# Reading a nanobody's interface with an EthD domain

The surface our nanobody covers on its target, an EthD domain-containing protein, is largely helical, with hydrophobic side chains beside a stretch rich in charged ones. Every structure here is modelled, and every verdict on binding is a prediction from the modelled interface, not a measurement.

Target: MMKVYTLHKLKKGSTMEDYKKWSPEDQRVNHEHPLVKSFEVYEVIGADKNTLPEIPLGKDAPFDVIEITEVESWEDFVKLCKDDKLEEIEKTWTEKFLDEDSLVVIAVRKI

Starting nanobody: EVKLVESGGGLVQPGGSLRLSCAASGSYTHLKIMGWYRQTPGKQRDLVADIISSGTTNYGDSVKGRFTISRDNTKNTVYLQMNSLKPEDTAVYYCYGRKVLVAEYWGQGTQVTVSS

Here is the predicted structure of the unmutated complex.
Amino acid sequence: MMKVYTLHKLKKGSTMEDYKKWSPEDQRVNHEHPLVKSFEVYEVIGADKNTLPEIPLGKDAPFDVIEITEVESWEDFVKLCKDDKLEEIEKTWTEKFLDEDSLVVIAVRKI
Amino acid sequence: EVKLVESGGGLVQPGGSLRLSCAASGSYTHLKIMGWYRQTPGKQRDLVADIISSGTTNYGDSVKGRFTISRDNTKNTVYLQMNSLKPEDTAVYYCYGRKVLVAEYWGQGTQVTVSS
Repeated sequence: MMKVYTLHKLKKGSTMEDYKKWSPEDQRVNHEHPLVKSFEVYEVIGADKNTLPEIPLGKDAPFDVIEITEVESWEDFVKLCKDDKLEEIEKTWTEKFLDEDSLVVIAVRKI
Repeated sequence: EVKLVESGGGLVQPGGSLRLSCAASGSYTHLKIMGWYRQTPGKQRDLVADIISSGTTNYGDSVKGRFTISRDNTKNTVYLQMNSLKPEDTAVYYCYGRKVLVAEYWGQGTQVTVSS
């Protein structure tokens, strides 16, 4: 059992408002997939860059969106990413919302 | 599912040129990285060249200045122009592709033979 973090900025010209209108369909498709144990999507509201931390929370963060996908294994995550059932949401995500150069994917396990 | 189909391999004399093409097919075929690897019998696949969707290129040392990679994002097709071919370039050339989210794909390979 592992969690995969997918972190990215929104594509230039898109907005978090538009992303939030679309995200429920993305979440539904992922939740219905048998390989997905859980799927959560978060708006990044800020970051402390540890150079001049101030109150309120700094808004210049390296990412806008964090997705957390729980799967049995890395192999299952790769199978999920190849699955035709996710094609329409992947197309919309990539074309409208993803700044591809910002994308980071991190697999984690609990200590 | 993405499928990669190579074309353009063949037999050519030393000093000659070939142009390889690889088209991605499938319902949705956006690939962040497309490129070429080559393999001779008994060795691992070696990077020849790759290109990301924004156009940044990377070349193996042995082909720099002789090979040029390019891509057409609207056709999801990558090209390898191979000039000044040497016998050492003889190999099976594999198309490679990777989606933004980890999924990787390999073509079946096309033989390039550089011989007198």

Numbering is sequential along each chain, with no antibody scheme. Every change is in the binder, and target residues are marked as such. Each mutant is built on and compared with the current lead, initially the starting nanobody.

## Tyr28→His and Lys99→Asn

Should we consider this mutant a downgrade?

Prediction: Yes, a downgrade. In CDR1, His28 finds new hydrogen bonds but gives up tyrosine's packing against target Lys91 and Thr94. In CDR3, Asn99 loses the salt bridge to target Glu90. Either loss could be responsible.

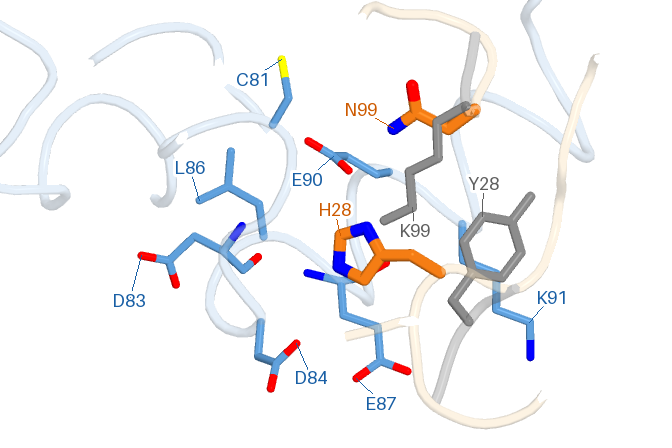
Tyr28→His and Lys99→Asn near target Glu87, Glu90 and Lys91, with old side chains gray, new ones orange and target residues blue. Dashes in these pictures mark polar contacts in a single prediction; only those that persist from model to model count as bonds in the text.

## Leu101→Gly

Does this mutant retain less affinity than the current lead?

Prediction: Yes, it is expected to retain less. Leu101 in CDR3 rests against target Cys81 and Trp93, whereas glycine only grazes target Leu103. Removing the side chain probably leaves hydrophobic surface uncovered.

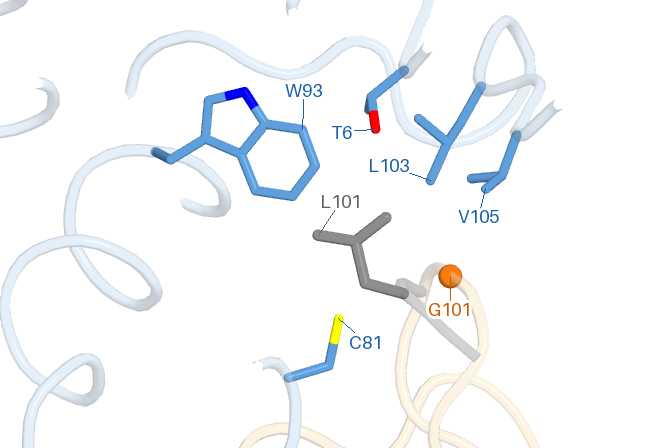
Leu101→Gly near target Cys81, Trp93 and Leu103.

## His30→Tyr and Lys32→Arg

How would you describe the impact of these CDR1 changes on binding?

Prediction: Positive, most likely, and both carry forward. Tyr30 keeps histidine's packing against target Thr94 and Glu100 and its hydrogen bond to the latter. Arg32 preserves the salt bridges to target Glu100 and Asp101. Such similar contacts leave the gain unexplained.

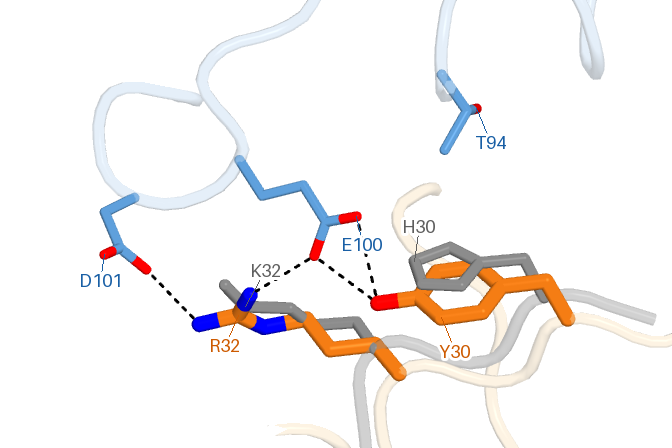
His30→Tyr and Lys32→Arg near target Thr94, Glu100 and Asp101.

## Tyr28→Glu and Tyr30→His

Is it true that this pair would leave binding unaffected?

Prediction: No, modelled binding drops sharply. Glu28 loses the ring's packing against target Glu87, Glu90 and Lys91, and its negative charge probably repels the first of these. His30 still hydrogen-bonds to target Glu100 but no longer lies against it.

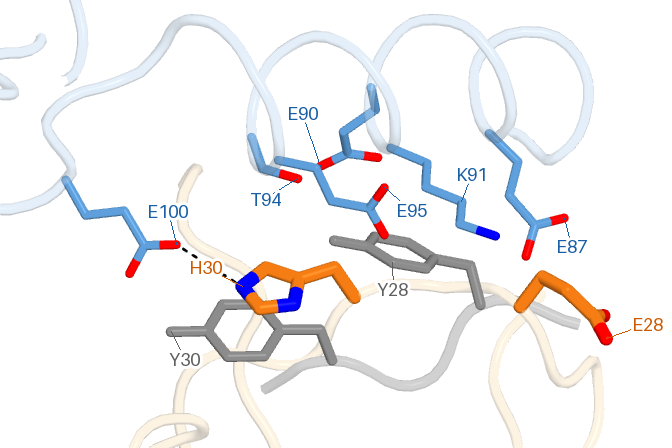
Tyr28→Glu and Tyr30→His near target Glu87, Glu90, Thr94 and Glu100.

## Leu101→Ile and Val102→Phe

Would you call this CDR3 mutant a downgrade?

Prediction: Yes, a large one. Ile101 keeps leucine's partners and adds target Phe77, while Phe102 loses target Phe77 and Cys81, keeping Trp74 and Val78. The ring may be too bulky here, although isoleucine's branching could also matter.

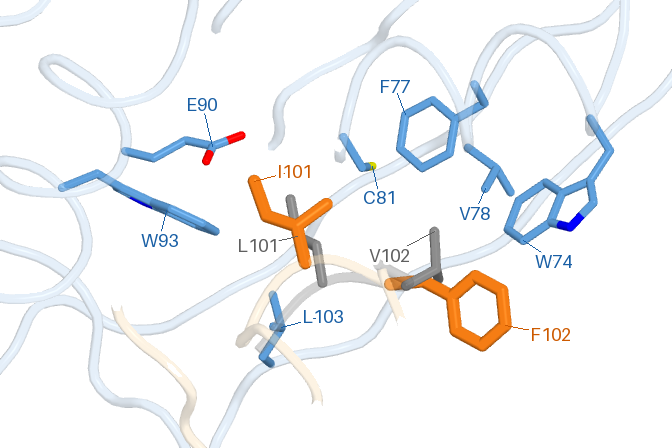
Leu101→Ile and Val102→Phe near target Trp74, Phe77, Cys81 and Trp93.

## Tyr30→Glu and Ser53→Asn

Does this mutant hold less affinity than the current lead?

Prediction: Yes, its computed affinity is lower. Asn53 in CDR2 gains a hydrogen bond to target Glu100, but Glu30 trades tyrosine's packing and hydrogen bond for a like charge beside that same residue. The trade plausibly outweighs the gain.

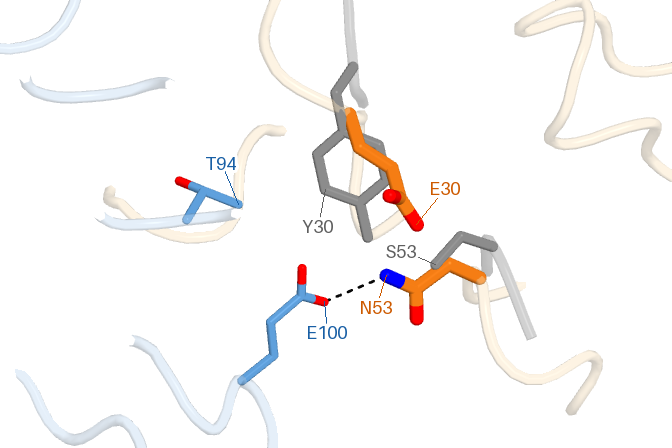
Tyr30→Glu and Ser53→Asn near target Thr94 and Glu100.

## Ser27→Phe

What impact would you expect from this CDR1 change?

Prediction: Positive, most likely, and Phe27 joins the current lead. Serine's hydrogen bond to target Glu87 gives way to a ring lying against target Glu87 and Glu88. Even glutamates offer nonpolar carbons, and covering them may be worth more than a hydrogen bond for which water competes.

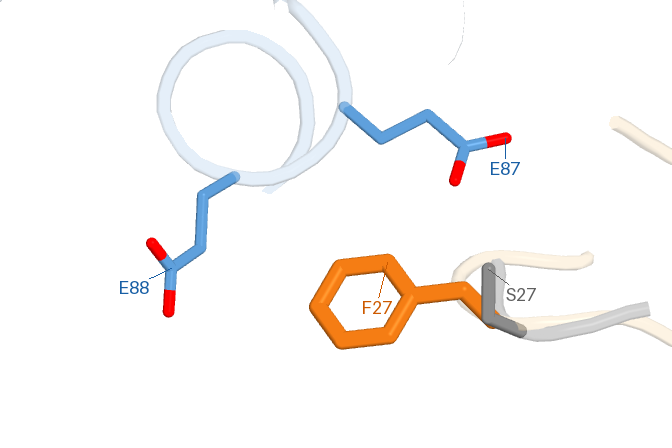
Ser27→Phe near target Glu87 and Glu88.

## Tyr30→Val

Would this change leave binding unaffected?

Prediction: No, binding is expected to fall steeply. Tyrosine reaches target Thr94 and Glu100, while valine makes no lasting contact. It appears too short, and it has no hydroxyl for hydrogen bonding.

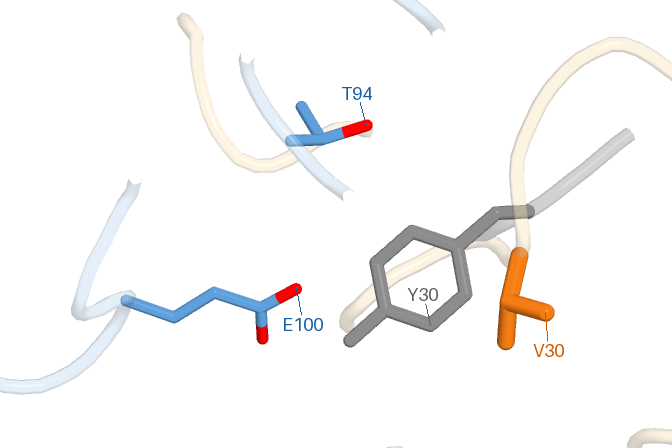
Tyr30→Val near target Thr94 and Glu100.

## Tyr28→Phe and Val102→Pro

Should this pair count as a downgrade?

Prediction: No, an upgrade, and both changes are kept. Phe28 covers target Glu90, Lys91, Thr94 and Glu95, just as tyrosine does. Pro102 keeps target Trp74, Phe77 and Cys81 but loses Val78. Proline might steady CDR3, though these contacts do not reveal which change helps.

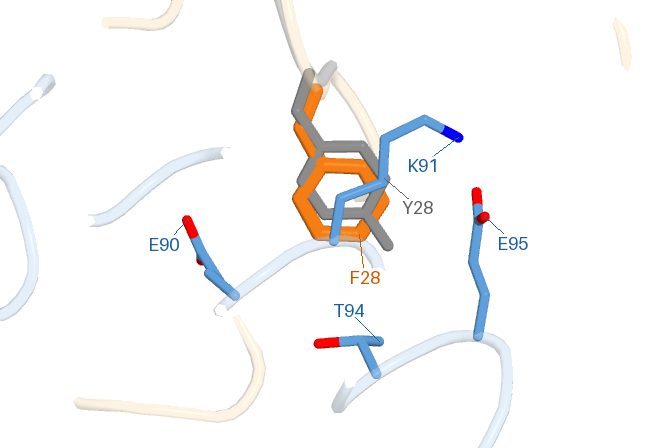
Tyr28→Phe near target Glu90, Lys91, Thr94 and Glu95.

## Pro102→Ser

Does the serine mutant retain less affinity?

Prediction: Yes, far less in the model. Serine stays against target Trp74 but loses Phe77 and Cys81 on the same helix. A small polar side chain probably suits this hydrophobic patch poorly, and it may also loosen the loop.

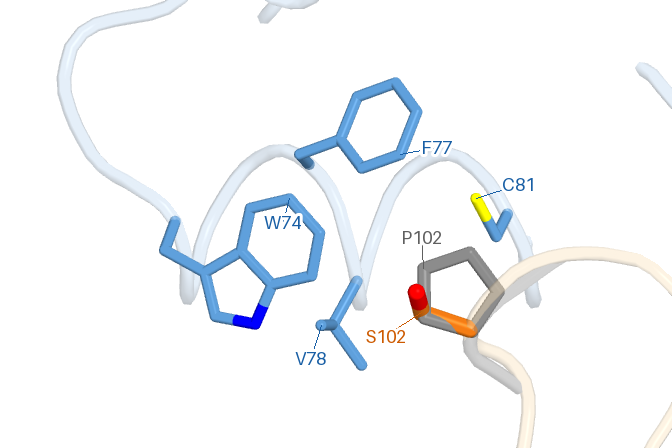
Pro102→Ser near target Trp74, Phe77 and Cys81.

## Phe27→Leu and Tyr105→Arg

How would you judge this pair's impact on binding?

Prediction: Negative, most likely. Phe27 spans target Glu87, Glu88 and Lys91, whereas leucine reaches only the first. Arg105 in CDR3 keeps tyrosine's contact with target Lys82 and adds a hydrogen bond to the backbone of target Cys81, apparently without making up the difference.

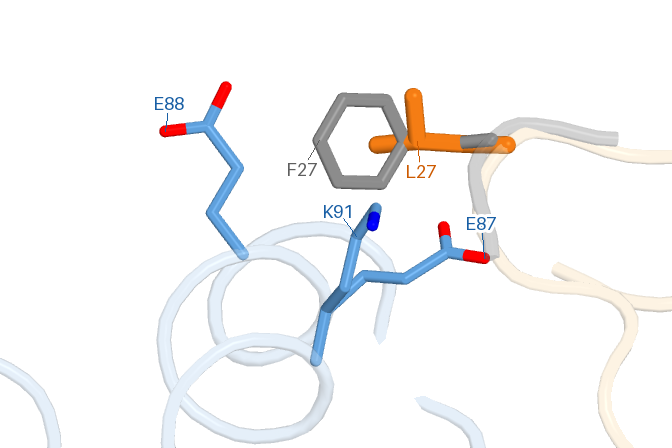
Phe27→Leu near target Glu87, Glu88 and Lys91.

## Phe27→Leu and Tyr105→Gly

Is it true that binding would be unaffected here?

Prediction: No, computed binding drops greatly. Leu27 only brushes target Glu87, and Gly105 loses target Lys82. This mutant differs from the previous one only at binder position 105, suggesting that a side chain there supports the interface.

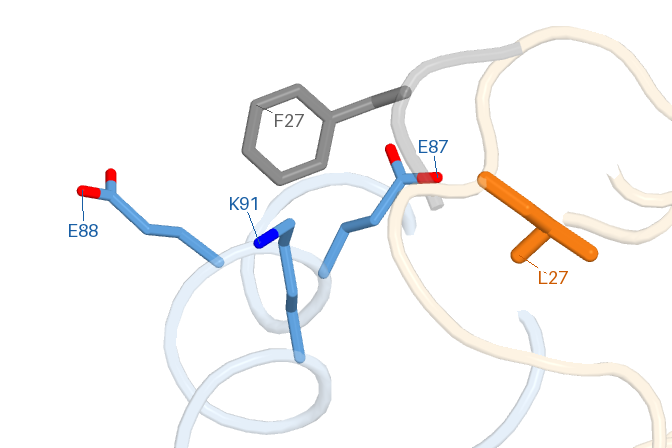
Phe27→Leu beside target Glu87, Glu88 and Lys91.

## Tyr30→Phe and Leu101→Thr

Is this mutant a downgrade from the current lead?

Prediction: Yes, a downgrade. Phe30 preserves the ring's packing but cannot hydrogen-bond to target Glu100. Thr101 still meets target Cys81 and Trp93, though with a smaller, more polar side chain. Either change could carry the cost.

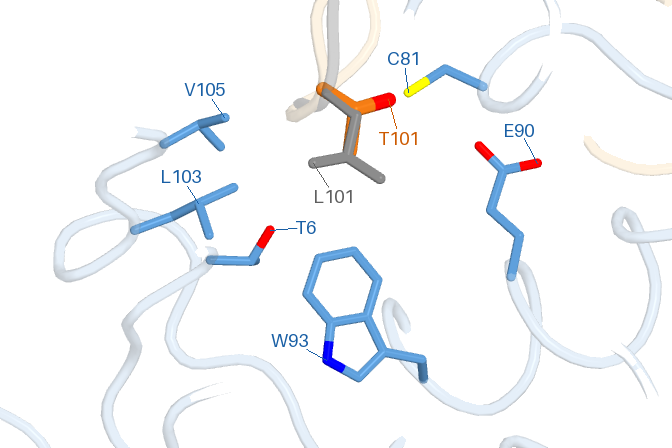
Leu101→Thr near target Cys81, Trp93 and Leu103.

## Phe27→Ser and Pro102→Val

Do these two reversions leave less affinity?

Prediction: Yes, much less is expected. Ser27 replaces broad ring packing with a hydrogen bond to target Glu87, undoing an earlier gain. Val102 recovers target Val78 but lacks proline's backbone constraint, which may add to the loss.

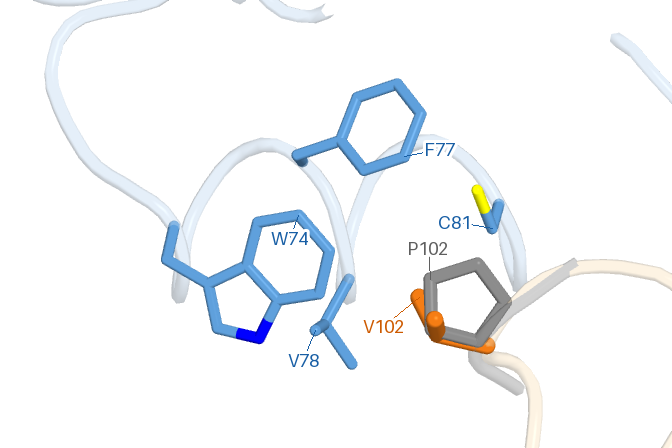
Pro102→Val near target Trp74, Phe77, Val78 and Cys81.

## Phe27→Ser and Pro102→Ser

What is the impact of serine at both positions?

Prediction: Strongly negative, most likely. Ser27 holds target Glu87 but loses Glu88 and Lys91, and Ser102 keeps only target Trp74. This agrees with the single changes, in which serine is the poorer choice at each position.

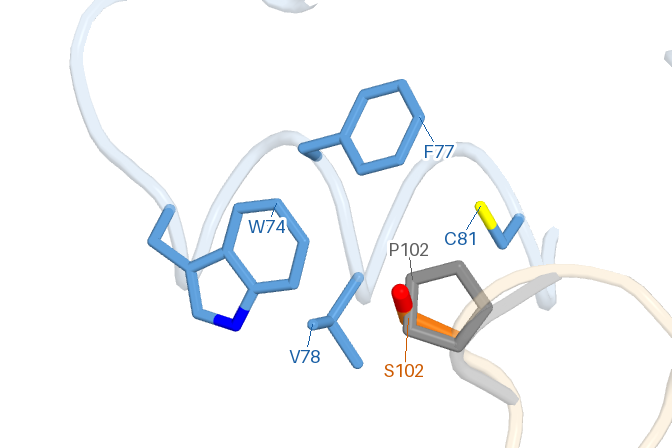
Pro102→Ser beside target Trp74, Phe77 and Cys81.

## Glu104→Asp

Would this CDR3 change leave binding unaffected?

Prediction: Yes, essentially unaffected in the model, and the current lead keeps Glu104. Both residues hydrogen-bond to target Lys82 through their backbone, so side-chain length probably matters little.

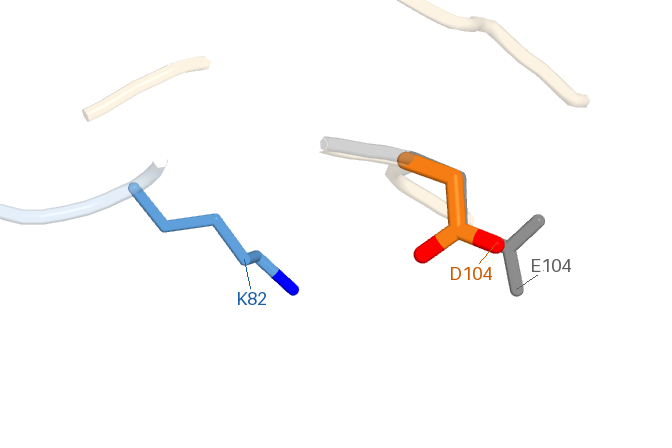
Glu104→Asp near target Lys82.

## What does this target want from a binder?

The best design carries Ser27→Phe, Tyr28→Phe, His30→Tyr, Lys32→Arg and Val102→Pro. Its interface is confidently modelled, and it is predicted to bind far better than the start.

Final nanobody: EVKLVESGGGLVQPGGSLRLSCAASGFFTYLRIMGWYRQTPGKQRDLVADIISSGTTNYGDSVKGRFTISRDNTKNTVYLQMNSLKPEDTAVYYCYGRKVLPAEYWGQGTQVTVSS

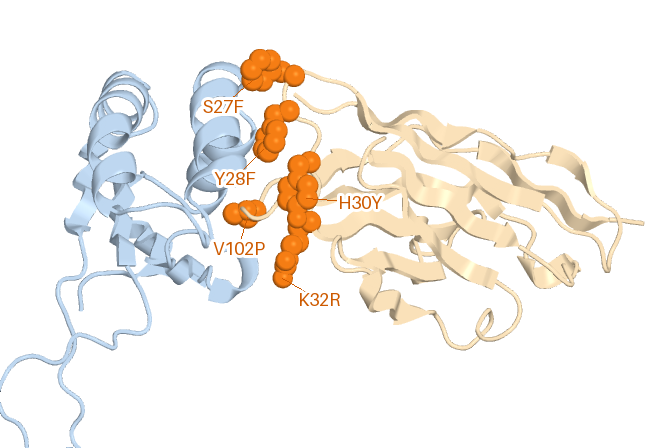
The final complex, with the target pale blue, the binder pale orange and side chains that differ from the start as orange spheres.

In CDR1, the predictions favor aromatic rings at positions 27 and 28, lying along the target from Glu87 to Glu95. They also favor Tyr30, which offers target Glu100 both packing and a hydrogen bond. Arg32 supplies a positive charge to target Glu100 and Asp101, although its advantage over lysine is never isolated.

In CDR3, they favor Leu101 and compact, nonpolar Pro102 against the target patch of Trp74, Phe77, Cys81 and Trp93. Around them, Val100 adds hydrophobic contact, Lys99 pairs with target Glu90, and Tyr105 leans on target Lys82.

The predictions argue against glycine at binder positions 101 or 105, valine at 30, and serine at 27 or 102. Acids at 28 or 30 and a bulky ring at 102 also look worth avoiding, though that evidence comes only from paired changes.